# Varying a nanobody against a bacterial DUF3795 protein

The target is a bacterial DUF3795 domain-containing protein: MKQLIACCGLDCESCDARIATVKNDDELREKTAQKWSAMNNAPEITAATINCMGCRADGVKFAYCSDYCEIRKCVSGKGFNTCGDCDELDSCQIVGAVLQHAPGARENLM

The starting binder is a nanobody: QVQLVESGGGSVQAGGSLRLSCVASGDTAMISSMGWFRQAPGKEREGVAALNRYTGRTYYADSVKGRFTVSLDNAKNTVYLQMNSLKPEDTALYYCAAFLFIPHITDPREDLDYWGQGTQVTVSA

The predicted pose of the binder on its target:
Amino acid sequence: MKQLIACCGLDCESCDARIATVKNDDELREKTAQKWSAMNNAPEITAATINCMGCRADGVKFAYCSDYCEIRKCVSGKGFNTCGDCDELDSCQIVGAVLQHAPGARENLM
Amino acid sequence: QVQLVESGGGSVQAGGSLRLSCVASGDTAMISSMGWFRQAPGKEREGVAALNRYTGRTYYADSVKGRFTVSLDNAKNTVYLQMNSLKPEDTALYYCAAFLFIPHITDPREDLDYWGQGTQVTVSA
Repeated sequence: MKQLIACCGLDCESCDARIATVKNDDELREKTAQKWSAMNNAPEITAATINCMGCRADGVKFAYCSDYCEIRKCVSGKGFNTCGDCDELDSCQIVGAVLQHAPGARENLM
Repeated sequence: QVQLVESGGGSVQAGGSLRLSCVASGDTAMISSMGWFRQAPGKEREGVAALNRYTGRTYYADSVKGRFTVSLDNAKNTVYLQMNSLKPEDTALYYCAAFLFIPHITDPREDLDYWGQGTQVTVSA
């Protein structure tokens, strides 16, 4: 349960990439790849790349989460488990967009 | 909150060049792509050029390919549109847009895009 809450407070239990991975659901991988490739102008996002065990869990992570996420980089660099460990959470511009668009994320960090 | 501020619009004769700039500020960490859209009077807004912030991959409308170049300075959170060989049909209000990617959101619709106020480009014959 704790391992499924991302560094930013999002719940990886509901993430389509994680769900597709743990269920080995190729139909969900394809739907997710179509959505995410369009959202990112990234044709390299294909069903074969939709693999993730969760932001803070052991195992494979979707490339944007492992390679590009500034939130994960910040949390790791400060030696925190999540943004919930950070004194600047309420004013942070790195995690701010997540907290704005997914209000449950803040609750999860508590 | 992401704020986008465009600059660099103006009037130019056909064949001329302009360079638009758009500075992003605020909660910019989740922006995955930025781009330029335009709207001429009485027409639908159309995509002109876009750039993936992570990979640098670019996309252009057919009508501007070879004439316009989109680029990004990640350190300054600034996207540029270099417009060469301008034609009267390029006359429009040009908007900067930024798109967030937050993969866990189960209904990630229209709230994941941010827009500037626009900068006018006028190309006279």

Numbering is sequential along each chain and follows no antibody scheme. All structures and changes in binding described here are calculated, not measured.

The site is largely helical. The binder's CDR1 loop lies against target Gly96 to Val98, and CDR2 meets target Asn40, Tyr64 and Tyr68. CDR3 covers a patch around target Trp36 and Phe62 and extends to target Leu10 and His101. Each variant is compared with the reference, the best design so far.

## Pro103Asp/His104Thr

What do aspartate and threonine do in CDR3? Computed binding drops sharply. Originally, binder Pro103 rests on target Trp36, and binder His104 on target Leu10, Cys12 and Cys15. The variant has no reliable pose, perhaps because a rigid, nonpolar residue gives way to a charge.

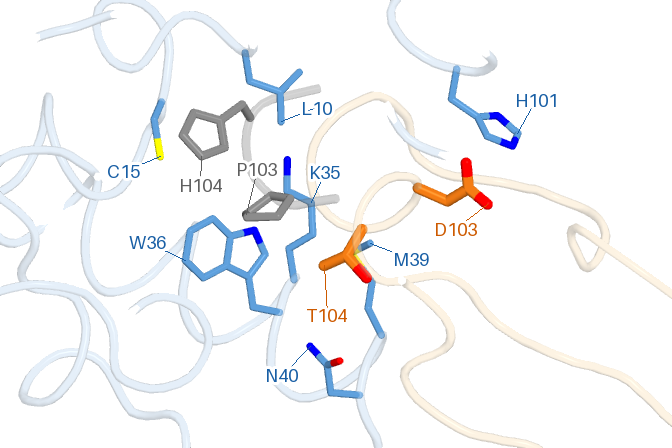
Pro103Asp/His104Thr laid onto the reference pose, with old side chains gray, new ones orange, and target residues including Leu10 and Trp36 blue. The close-ups each come from a single predicted structure, whose polar contacts are dashed; the text follows the consensus of the predictions, so the two can differ.

## Tyr59Val/Tyr114Lys

Does replacing two tyrosines matter? The pair is predicted to be neutral. CDR2 loses a hydrogen bond to target Asn41, and CDR3 loses those from Tyr114 to target Gln100 and His101. New contacts may compensate, including one from binder Ser33 to target Asn41.

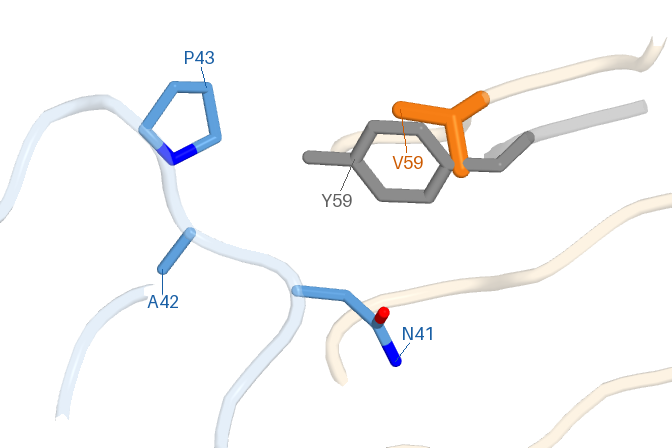
Tyr59Val beside target Asn41, Ala42 and Pro43.

## Arg57Tyr/Phe101Met

How do tyrosine in CDR2 and methionine in CDR3 fare? The calculation disfavors them. Binder position 57 loses its salt bridge to target Glu44. Methionine keeps the phenylalanine's contacts with target Asn40, Phe62 and Tyr64, but misses Trp36 and Met39.

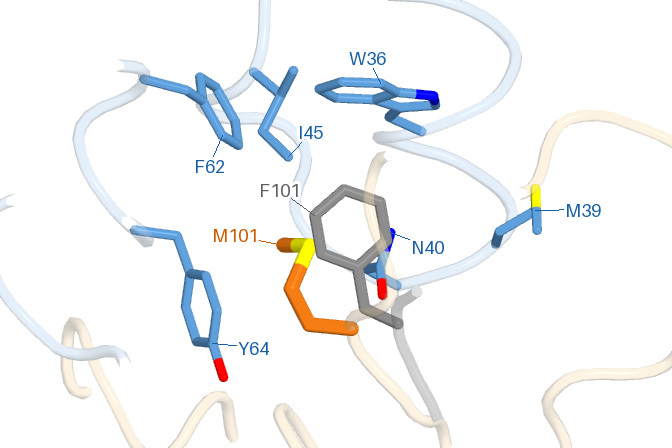
Phe101Met among target Trp36, Phe62 and Tyr64.

## Ser32Asp/Phe101Val

What about valine at 101, with aspartate in CDR1? By the model, binding is far less likely, and no dependable pose emerges. Valine may be too short to span the aromatic patch, while aspartate puts a charge where serine hydrogen-bonds to target Asn40.

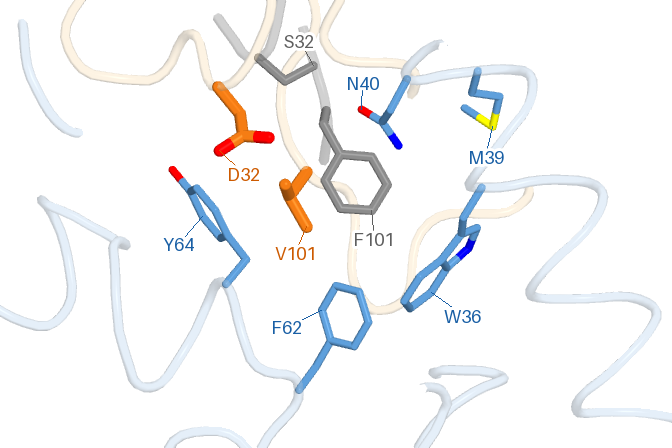
Ser32Asp/Phe101Val near target Trp36, Asn40 and Tyr64.

## Asp27Ile/Tyr54Val

Do branched, nonpolar residues suit these CDR1 and CDR2 positions? They are predicted to be strongly deleterious. In the reference, the aspartate touches target Gly96 and Ala97, and the tyrosine lies against target Tyr64 and Tyr68. Losing that ring may explain the variant's uncertain placement.

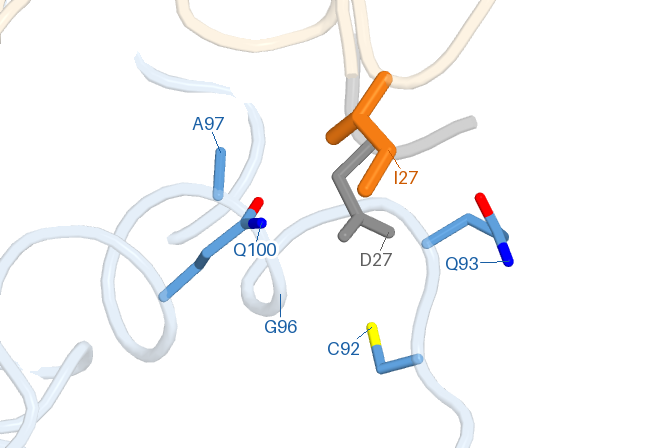
Asp27Ile beside target Gly96 and Ala97.

## Met30Tyr/Tyr59Asn

What if CDR1 gains a ring and CDR2 loses one? Computed binding falls steeply, leaving no trustworthy pose. Binder Tyr59 has already proved replaceable, so the likelier problem is a bulky ring where flexible methionine fits against target Ala97 and Val98.

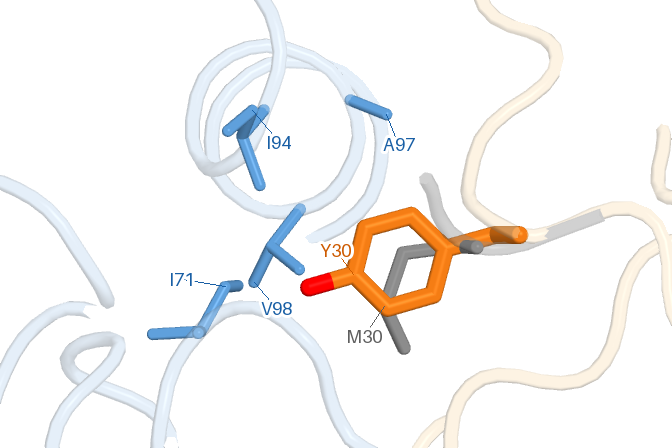
Met30Tyr near target Ile71, Ala97 and Val98.

## Arg57Ala/Ile102Glu

How are alanine and glutamate received? They are heavily disfavored by the calculation, which cannot place the binder confidently. Alanine cannot form the salt bridge to target Glu44, and glutamate brings a probably costly charge to CDR3's contact with target Leu10 and His101.

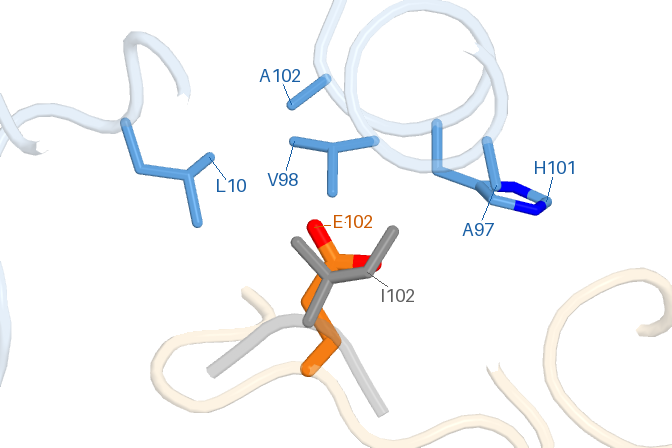
Ile102Glu near target Leu10, Val98 and His101.

## Ser33Val/Arg57Ser

What follows from valine in CDR1 and serine in CDR2? Computed binding goes up, and this becomes the reference. Binder Val33 settles against target Asn40, and binder Thr55 gains contact with target Tyr68. The salt bridge to target Glu44 disappears, so it seems dispensable.

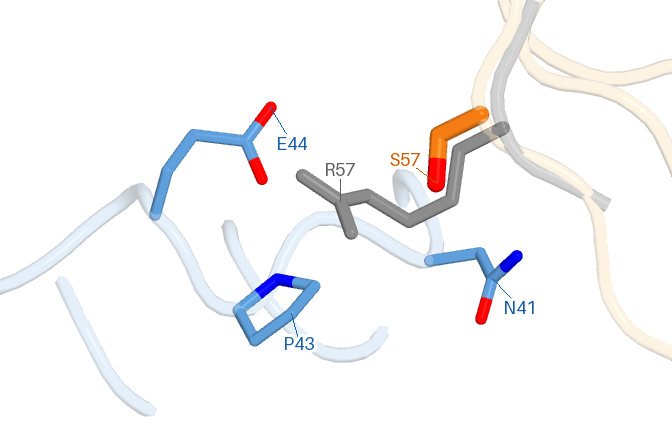
Arg57Ser beside target Asn41, Pro43 and Glu44.

## Asp27Gln/His104Val

Do glutamine at 27 and valine at 104 make a difference? The calculation favors them, and both are kept. The longer, uncharged glutamine extends its contacts to target Gln93. Valine touches less of the target than histidine but retains Leu10 and Cys15, plausible partners for a nonpolar side chain.

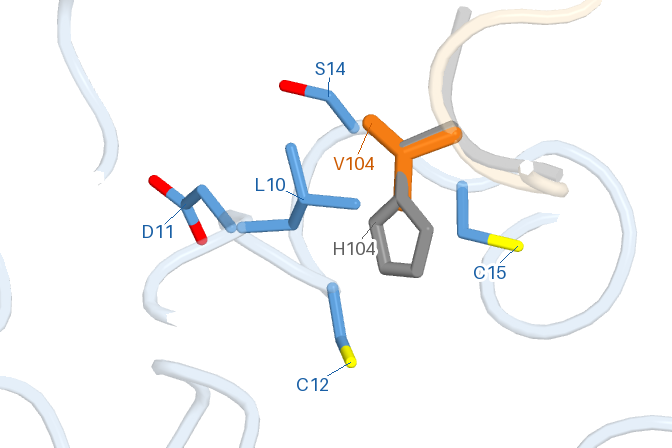
His104Val beside target Leu10 and Cys15.

## Met30Ile/Ser57Arg

What if arginine returns, alongside isoleucine at 30? The model makes binding much less likely. The salt bridge to target Glu44 is restored, and isoleucine still touches target Ala97 and Val98. However, hydrogen bonds vanish between binder Ser57 and target Asn41, and between binder Asn52 and target Tyr64.

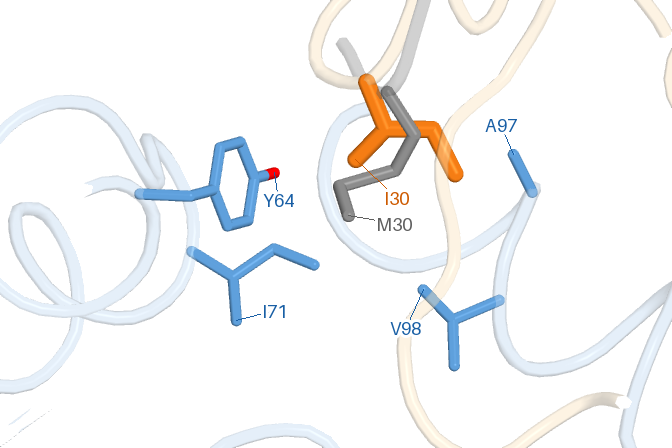
Met30Ile near target Tyr64, Ala97 and Val98.

## Thr55Leu/Phe101Ile

How do leucine in CDR2 and isoleucine in CDR3 perform? The predicted effect is severely deleterious, with no convincing pose. The original threonine touches target Tyr68, and the phenylalanine spans the aromatic patch. Hydrophobicity alone may not replace a flat ring, though either substitution could be responsible.

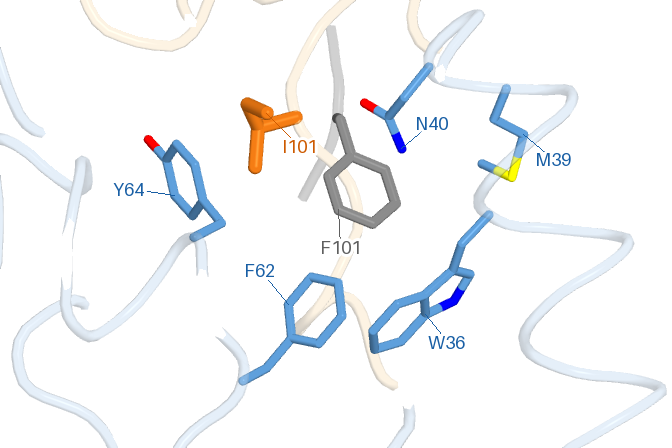
Phe101Ile among target Trp36, Phe62 and Tyr64.

## Tyr54Trp/Tyr114Ser

What happens when one tyrosine grows and another shrinks? Computed binding goes down. Tryptophan keeps the contacts with target Tyr64 and Tyr68, while serine gives up a hydrogen bond to target His101. This variant cannot separate the two effects.

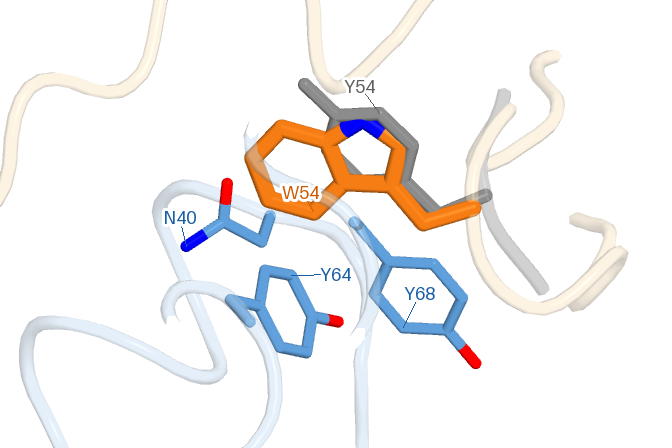
Tyr54Trp beside target Tyr64 and Tyr68.

## Gln27Tyr/Tyr114Ser

And the same serine with tyrosine at 27? Computed binding is about unchanged, so the reference stays. The bond to target His101 is lost again, but the new ring reaches target Gln100. Either that compensates, or tryptophan is the previous variant's main liability.

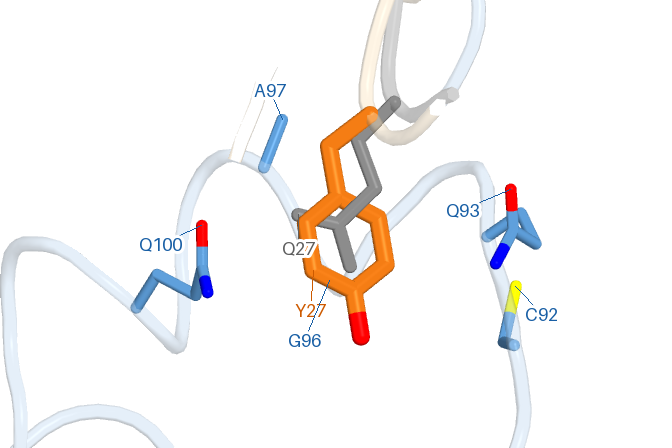
Gln27Tyr near target Gln93, Ala97 and Gln100.

## Tyr59Arg/Asp113Val

What does a more positive binder do? This pair is predicted to be beneficial and joins the reference. Binder Arg59 lies against target Asn41, which the tyrosine by now only grazes. In CDR3, Val113 makes no lasting target contact, but Arg109 gains a hydrogen bond to the backbone of target His101. Neither substitution can be credited alone.

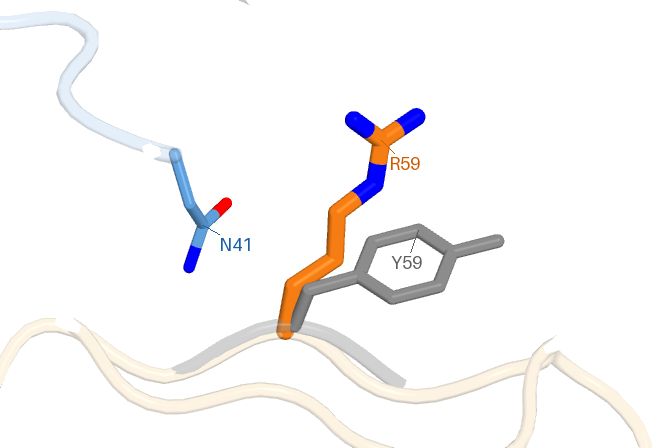
Tyr59Arg beside target Asn41.

## Met30Ile/Arg109Gln

How does isoleucine at 30 fare with glutamine at 109? The calculation strongly disfavors it. Glutamine drops the bond to target His101, and binder Asn52 again loses its bond to target Tyr64. The repetition suggests that branched isoleucine disturbs its surroundings despite keeping methionine's contacts.

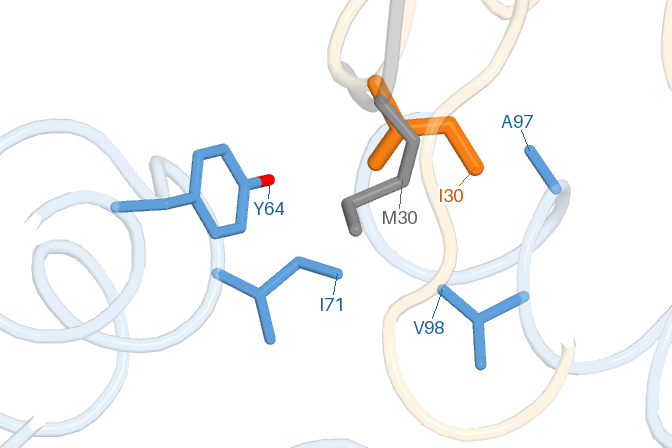
Met30Ile with target Tyr64, Ile71 and Val98.

## Thr58His/Phe101Ser

What about histidine in CDR2 and serine at 101? Binding becomes far less likely by the model, and the pose is unresolved. Binder Thr58 only brushes target Asn41, so removing the ring from the aromatic patch is the more plausible cause.

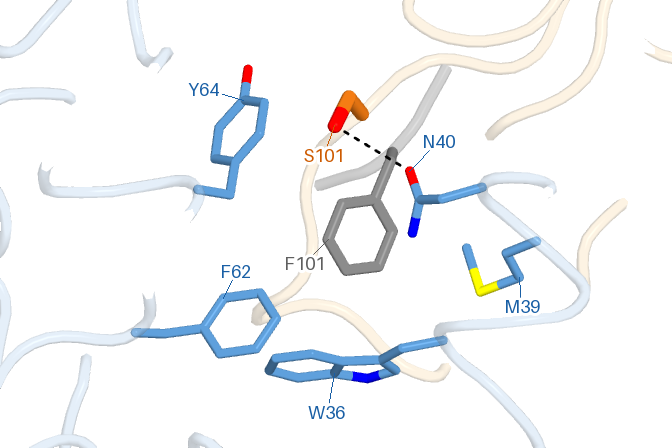
Phe101Ser among target Trp36, Met39 and Phe62.

## Ser32Ile/Ser57Gly

Does exchanging two serines matter? The change is predicted to be deleterious. Isoleucine touches target Asn40 without serine's hydrogen bond, and glycine lets go of target Asn41. New bonds elsewhere in CDR2 apparently do not make up the loss.

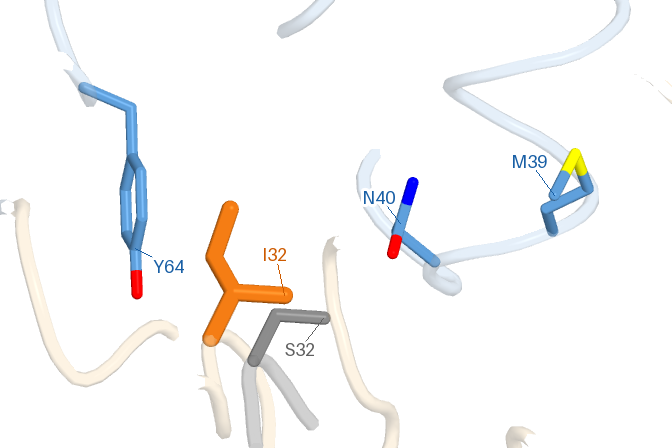
Ser32Ile beside target Met39, Asn40 and Tyr64.

## The resulting design

The best design carries Asp27Gln/Ser33Val/Arg57Ser/Tyr59Arg/His104Val/Asp113Val. Its computed binding is far above the starting design's, and its interface is confidently modelled.

Its sequence is: QVQLVESGGGSVQAGGSLRLSCVASGQTAMISVMGWFRQAPGKEREGVAALNRYTGSTRYADSVKGRFTVSLDNAKNTVYLQMNSLKPEDTALYYCAAFLFIPVITDPREDLVYWGQGTQVTVSA

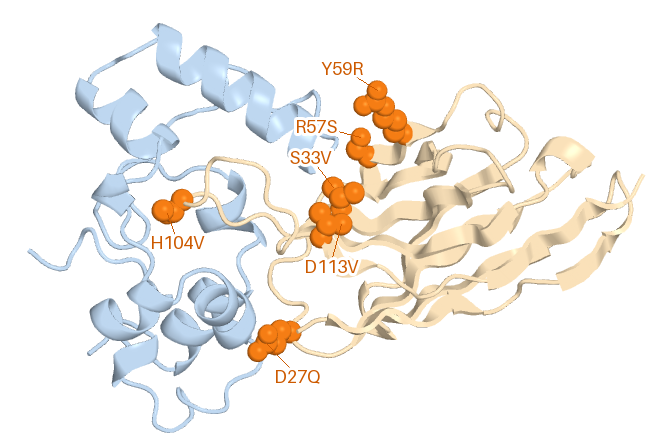
The final complex, with the target pale blue, the binder pale orange and substituted side chains as orange spheres.

## What this target wants

The predictions favor a nonpolar CDR3 core: Phe101 against target Trp36, Met39, Phe62 and Tyr64, Pro103 on target Trp36, and Ile102 and Val104 on target Leu10. Around it, they favor flexible binder Met30 on target Ala97 and Val98, and aromatic binder Tyr54 on target Tyr64 and Tyr68.

The favored polar contacts link binder Ser32, Asn52 and Ser57 to target Asn40 and Asn41, and binder Arg109 and Asp111 to target His101. Binder Arg53 and Asp107 form modelled salt bridges with target Glu70 and Lys35, though their importance is untested. Binder positions 27, 59 and 114 accept some variety.

Because substitutions come in pairs, advice on single positions is an inference. The predictions argue most consistently against replacing binder Phe101 or Met30, and more tentatively against acidic residues at 102 or 103. They give no reason to insist on a salt bridge to target Glu44.